Target, an acyl carrier protein from Corynebacterium: MAVVSPQLTLNIREIISSATGLTVDEVDPTKALTKDLGIDSLSMVDIAVRCEDAFGVRMDDGVMANLATAEDVAEFIASHATRGLPEA

Starting antibody Fv: VH: EVQLLESGGGLVQPGGSLRLSCAASGFTLKNQYMSWVRQAPGKGLEWVSTIQDSETFKYDAESVKGRFTISRDNSKNTLYLQMNSLRAEDTAVYYCAKYTFLGSVGDYVNVLYPWGQGTLVTVSS VL: QSALTQPRSVSGSPGQSVTISCTGTRSDVGGYESVSWYQQHPGKAPKVIIYDDSRRPSGVPDRFSGSKSGNTASLTISGLQAEDEADYYCSALEDLKILFGGGTKVTVL

A model of the two together, with the target as the first chain:
Amino acid sequence: MAVVSPQLTLNIREIISSATGLTVDEVDPTKALTKDLGIDSLSMVDIAVRCEDAFGVRMDDGVMANLATAEDVAEFIASHATRGLPEA
Amino acid sequence: EVQLLESGGGLVQPGGSLRLSCAASGFTLKNQYMSWVRQAPGKGLEWVSTIQDSETFKYDAESVKGRFTISRDNSKNTLYLQMNSLRAEDTAVYYCAKYTFLGSVGDYVNVLYPWGQGTLVTVSS
Amino acid sequence: QSALTQPRSVSGSPGQSVTISCTGTRSDVGGYESVSWYQQHPGKAPKVIIYDDSRRPSGVPDRFSGSKSGNTASLTISGLQAEDEADYYCSALEDLKILFGGGTKVTVL
């Protein structure tokens, strides 16, 4: 059981808020992005691209289909972190 | 190579305005988190402002809130700091820095990297 | 809201070790947020030397080490060299705001 920092979770909720127009409070981390929050498929793609750009992870269509909530997105990003500081 | 280059510093009178620029090269500024940090002569580092992946989420230090505005132009790959109602205590070298997310065990952590070289703002009569 | 507390200066002879403390609160140093350390030589921009409390970026010598216990983080420079003479700043987050310590000048005698 991994504990994801509140800061990463908040960053994910802010990205979703920016992509969808929902407020951060409306992006409940435990609610389903599509079923409960009504986020459409185009916005889901936008969220994935923003997360890929910010965190340096890959989020293809198969990955996004299995990520139901903002909490799931945060956990995926945390578990696939590979980026370190580049040398000089 | 990833680089940040500040410009726009100079001498300005109290109450005046100045816009700083930070040109990014070697990476695309769009959707990146960026910060301004300043350092008064002979003093320590002071965080000024951070812009998140969009214009919607910005955080400012209390000392500059309402007077300074961080923004970016993705088509020019450039970050800005609009400084209004300048005061003598705003005199400092202003650095831009990328607010970078790095992998950690089961999480991400944040670091300011890279930094630009800084641009000097002097607020004096 | 509050600055992180560092000593104003520390000094050591070449080859010795120096330790710089960074004391904050439970909500910044002691909480979920990681501590980073920046080195700044005169006239230069800061450079990150420690992040995530104790990790070194590639290219930073292993004589730089970081640790954290409770609300206090520490940077230790072992095998002190002349080029280590610089100002050192700790940093942490509090509610997405970036905090810095007041800075510590390291002098190599």

The site comprises helical residues around Gln7 to Ser18, Arg50 to Phe55 and Ile77, together with the C-terminal tail that includes Leu85. Antibody residues are marked HC (heavy chain) or LC (light chain), unmarked residues belong to the target, and numbering is sequential along each chain. Nothing here is measured: all structures and effects on binding are computed. Each variant is compared with the current lead, initially the starting Fv.

Asparagine in place of LC Leu96, in CDR-L3, is predicted to impair binding. The leucine packs against Gln7 and Leu10, whereas the variant cannot be placed reliably on the target. Losing that nonpolar contact may be costly in this background.

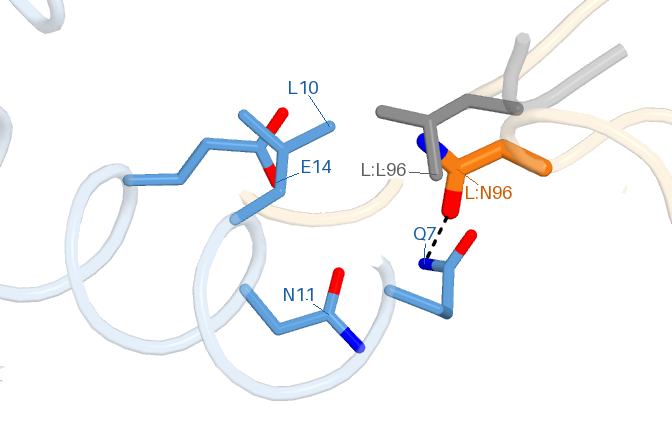
Asparagine in place of LC Leu96 near Gln7, Leu10, Asn11 and Glu14, with the old side chain gray, the new one orange and target residues blue. Each close-up shows one of several predicted models, with close polar atoms joined by dashes; some don't hold up in repeat predictions, and the text doesn't count them.

Next door, asparagine in place of LC Asp95 leaves predicted binding essentially unchanged. Neither residue touches the target consistently, so the charge appears to matter little. The substitution is not kept.

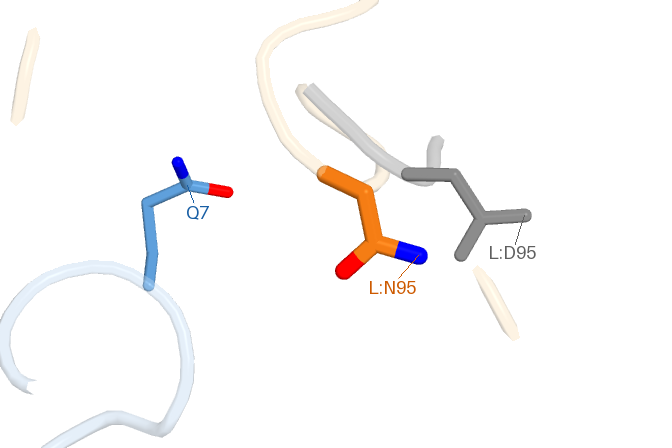
Asparagine in place of LC Asp95, with Gln7.

Serine in place of HC Tyr108, in CDR-H3, is expected to impair binding. The tyrosine lies against Leu8, Phe55, Ile77 and Ala81 and hydrogen-bonds to the Phe55 backbone. Serine is probably too small and polar to cover this hydrophobic patch, and the model finds no dependable pose.

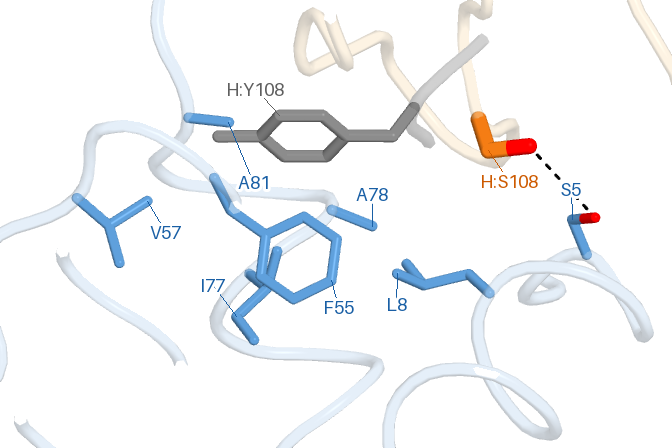
Serine in place of HC Tyr108, with Leu8, Phe55, Ile77 and Ala81.

With histidine in place of the framework residue LC Tyr51, predicted binding is impaired. Tyrosine rests on Leu85 in the tail, and the smaller, more polar imidazole may be a poorer partner for a leucine. The variant's position on the target is uncertain.

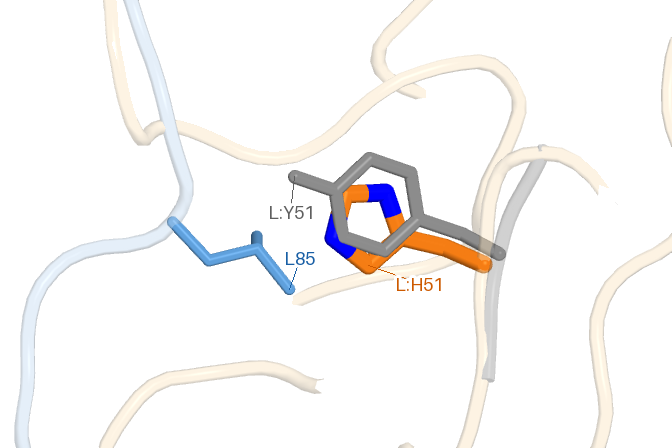
Histidine in place of LC Tyr51, overlaid on the earlier pose beside Leu85.

A variant combining glutamine in place of HC Tyr99, isoleucine in place of HC Gly103 and asparagine in place of LC Leu96 is predicted to improve binding. HC position 99 makes no lasting target contact either way. The glycine offers only a backbone hydrogen bond to Arg83, while HC Ile103 packs against Ile77, Ala78, His80 and Thr82 and hydrogen-bonds to Thr82 through its backbone. LC Asn96, unfavorable alone, now hydrogen-bonds to Gln7 and Glu14, and HC Tyr108 gains a bond to Asn11. Added hydrophobic burial is a plausible contributor, but no single substitution can be credited. All three pass into the current lead.

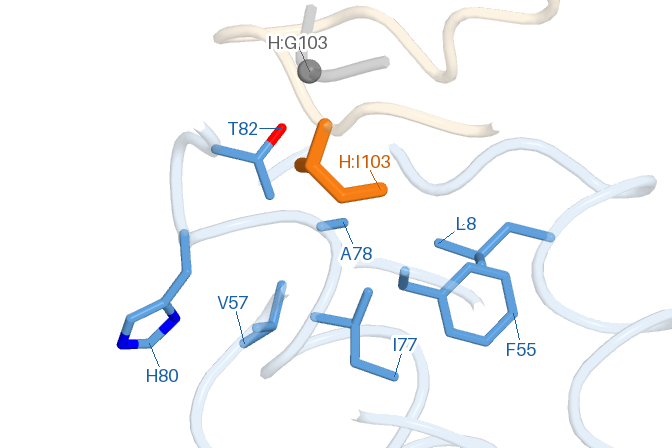
Isoleucine in place of HC Gly103, with Ile77, Ala78, His80 and Thr82.

Proline in place of HC Ile103, with arginine in place of HC Tyr108, is predicted to impair binding severely. No reliable complex emerges. Proline removes a backbone NH and constrains the loop, while arginine brings charge to where the ring meets Leu8 and Phe55. Either could be responsible.

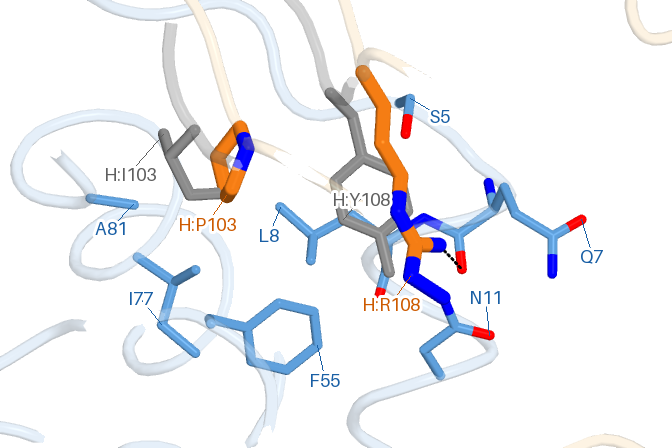
Proline in place of HC Ile103 and arginine in place of HC Tyr108, with Leu8, Phe55 and Ile77.

Aspartate in place of HC Val105 has no appreciable effect on computed binding. Neither side chain engages the target steadily, although a hydrogen bond between LC Ser58 and Glu87 disappears elsewhere. The current lead keeps valine.

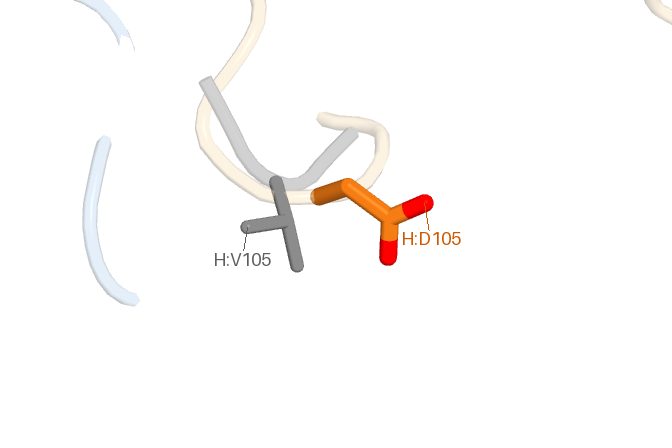
Aspartate in place of HC Val105, with no target residue near enough to show.

In CDR-H1, arginine in place of HC Asn31 is predicted to impair binding. Asparagine packs against Arg50 and Asp53 and hydrogen-bonds to the latter. Arginine forms a salt bridge with Asp53 but also sits close to Arg50, and repulsion between the like charges may outweigh the new pairing.

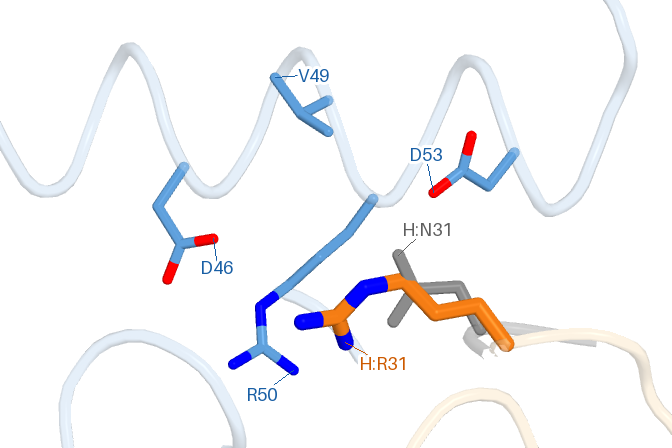
Arginine in place of HC Asn31, with Arg50 and Asp53.

Valine in place of HC Leu102 is expected to improve binding. Leucine lies against Gly84 and Leu85, whereas valine only grazes Arg83, so its own contacts do not explain the gain. The shorter side chain may let the loop resettle: HC Thr100 reaches Leu85, and HC Ile103 gains Leu8 and Phe55 while giving up His80 and its hydrogen bonds to Thr82. This variant becomes the current lead.

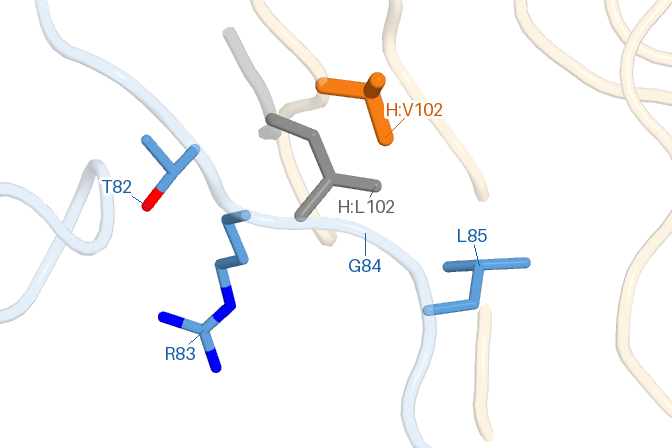
Valine in place of HC Leu102, with Arg83, Gly84 and Leu85.

Together, methionine in place of HC Phe101, threonine in place of HC Tyr108 and tryptophan in place of LC Tyr51 greatly impair predicted binding. The variant has no well-defined pose. Both rings that meet Phe55 are gone and a bulkier one replaces the partner of Leu85, but these effects cannot be separated.

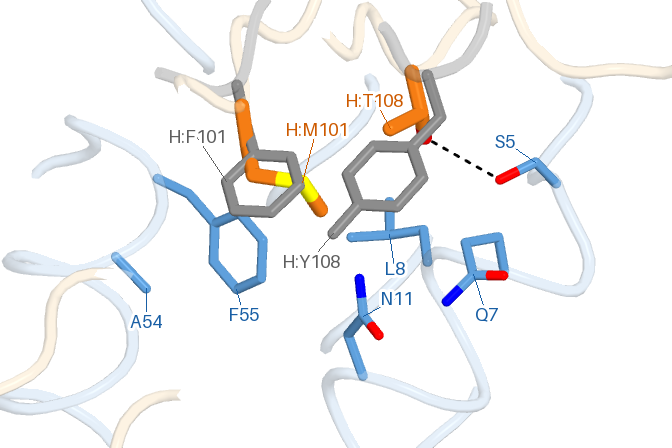
Threonine in place of HC Tyr108 and methionine in place of HC Phe101, with Leu8, Asn11 and Phe55.

Tyrosine in place of HC Gln52, paired with asparagine in place of LC Leu93, is predicted to improve binding. In CDR-H2, the glutamine's hydrogen bond to Glu14 gives way to tyrosine packing against Ile15 and Ser18 and bonding to Arg50. HC Tyr33 now hydrogen-bonds to Asn11 and Glu14, while LC position 93 loses its contact with Gln7. A ring with a polar tip seems suited to this mixed surface, though it is not tested alone. Both substitutions are carried forward.

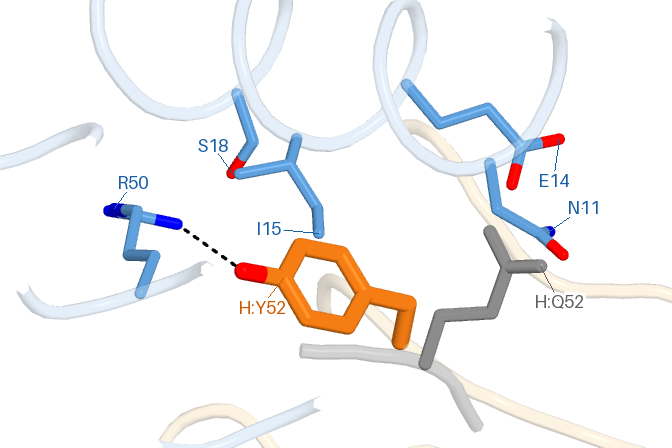
Tyrosine in place of HC Gln52, with Glu14, Ile15, Ser18 and Arg50.

With arginine in place of HC Lys30, phenylalanine in place of HC Tyr108 and valine in place of LC Asn96, modelled binding is impaired. HC position 30 only brushes Asp53 in either form. Phenylalanine preserves the ring's packing but lacks the hydroxyl that bonds to Asn11, and valine forfeits hydrogen bonds to Gln7, Asn11 and Glu14. These polar losses together probably account for the decline.

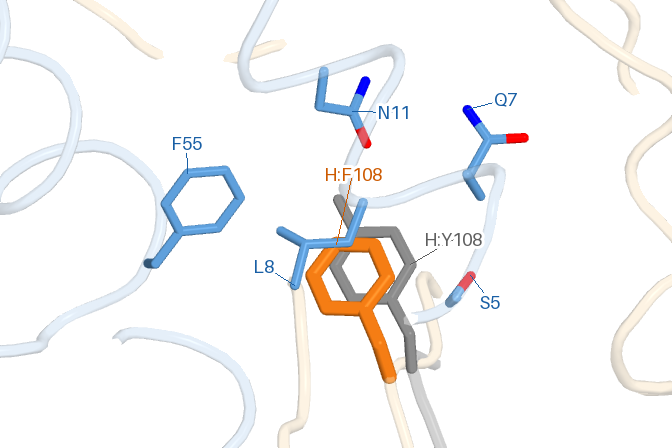
Phenylalanine in place of HC Tyr108, with Gln7, Leu8, Asn11 and Phe55.

Histidine in place of HC Tyr33, with leucine in place of HC Tyr108, is expected to impair binding sharply. Histidine scarcely reaches Asn11 and Ala54, losing the bonds to Asn11 and Glu14. Leucine still finds hydrophobic partners in Leu8, Phe55, Ile77 and Ala81 but cannot bond to Asn11, and HC Tyr52 loses Ile15, Ser18 and Arg50. Covering the hydrophobic patch is apparently not enough.

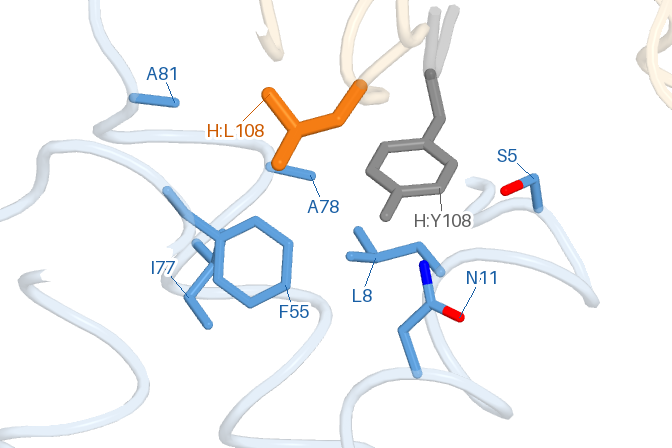
Leucine in place of HC Tyr108, with Leu8, Phe55, Ile77 and Ala81.

For arginine in place of HC Tyr33 plus glycine in place of HC Tyr113, predicted binding is strongly impaired. The model cannot settle on a pose. Arginine might pair with Glu14 in principle, but it lacks the ring that rests on Asn11, and glycine removes the side chain that packs against Pro86 and bonds to its backbone. Their separate costs are unknown.

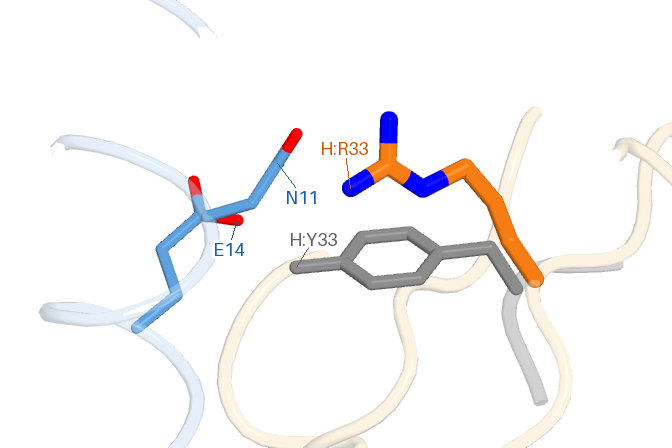
Arginine in place of HC Tyr33, overlaid on the earlier pose beside Asn11 and Glu14.

Isoleucine in place of HC Phe57, in CDR-H2, is predicted to improve binding. Phenylalanine spans Glu14, Ser17, Ser18 and Val24, whereas isoleucine touches only Glu14. The hydrogen bond from HC Tyr33 also shifts to the backbone of Asn11. These contacts offer no clear reason for the gain. The substitution joins the current lead.

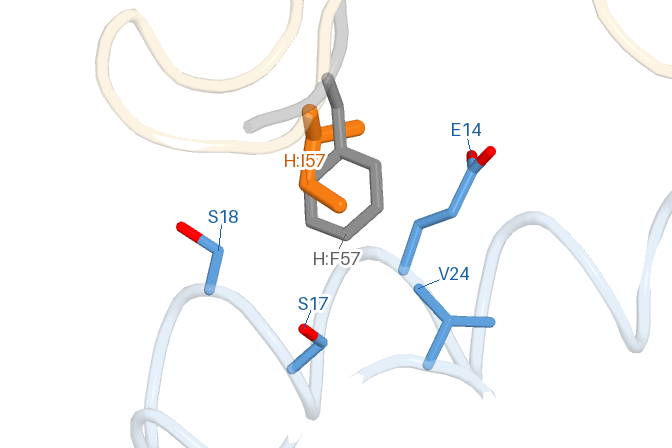
Isoleucine in place of HC Phe57, with Glu14, Ser17, Ser18 and Val24.

Glutamate in place of HC Tyr52, tyrosine in place of HC Thr100 and isoleucine in place of HC Tyr113 are together predicted to impair binding heavily. No trustworthy pose results. Glutamate could complement Arg50 but puts an acid near Ile15 and Glu14, the new tyrosine may crowd Leu85, and isoleucine cannot bond to the Pro86 backbone. Any of these may contribute.

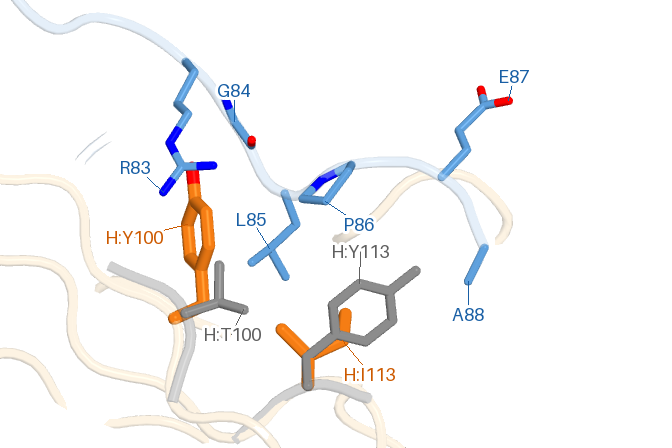
Tyrosine in place of HC Thr100 and isoleucine in place of HC Tyr113, overlaid on the earlier pose beside Leu85 and Pro86.

The best design overall carries HC Tyr52, HC Ile57, HC Gln99, HC Val102, HC Ile103, LC Asn93 and LC Asn96. It has a confidently modelled interface and is predicted to bind far better than the starting Fv.

Final sequence: VH: EVQLLESGGGLVQPGGSLRLSCAASGFTLKNQYMSWVRQAPGKGLEWVSTIYDSETIKYDAESVKGRFTISRDNSKNTLYLQMNSLRAEDTAVYYCAKQTFVISVGDYVNVLYPWGQGTLVTVSS VL: QSALTQPRSVSGSPGQSVTISCTGTRSDVGGYESVSWYQQHPGKAPKVIIYDDSRRPSGVPDRFSGSKSGNTASLTISGLQAEDEADYYCSANEDNKILFGGGTKVTVL

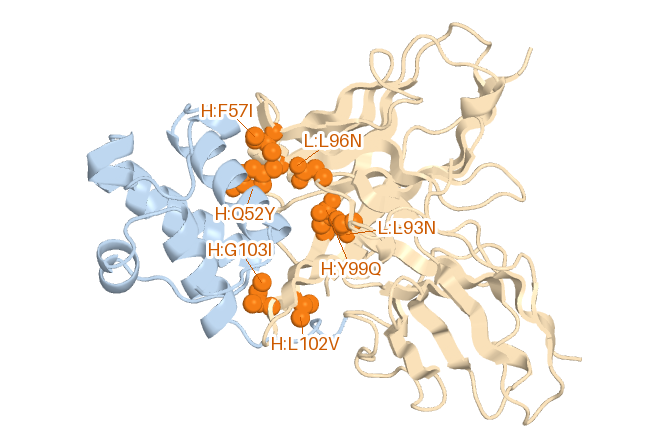
The final complex, with the target pale blue, the antibody pale orange and side chains that differ from the start shown as orange spheres.

The predictions favor a binder that covers Leu8, Phe55, Ile77 and Ala78 with nonpolar side chains while hydrogen-bonding to the polar residues around them. HC Phe101, HC Ile103 and HC Tyr108 provide that cover, and the hydroxyl of HC Tyr108 also reaches Asn11. Tyrosines likewise suit HC position 33, facing Asn11 and Glu14, and HC position 52, facing Ile15, Ser18 and Arg50. The tail is held by LC Tyr51 at Leu85 and HC Tyr113 at Pro86. Smaller aliphatic residues are preferred at HC positions 57 and 102, and neutral asparagine at HC position 31, while asparagine at LC position 96 depends on its background. The models argue against placing positive charge beside Arg50 and against replacing these tyrosines, above all HC Tyr108, although many such replacements appear only in combination.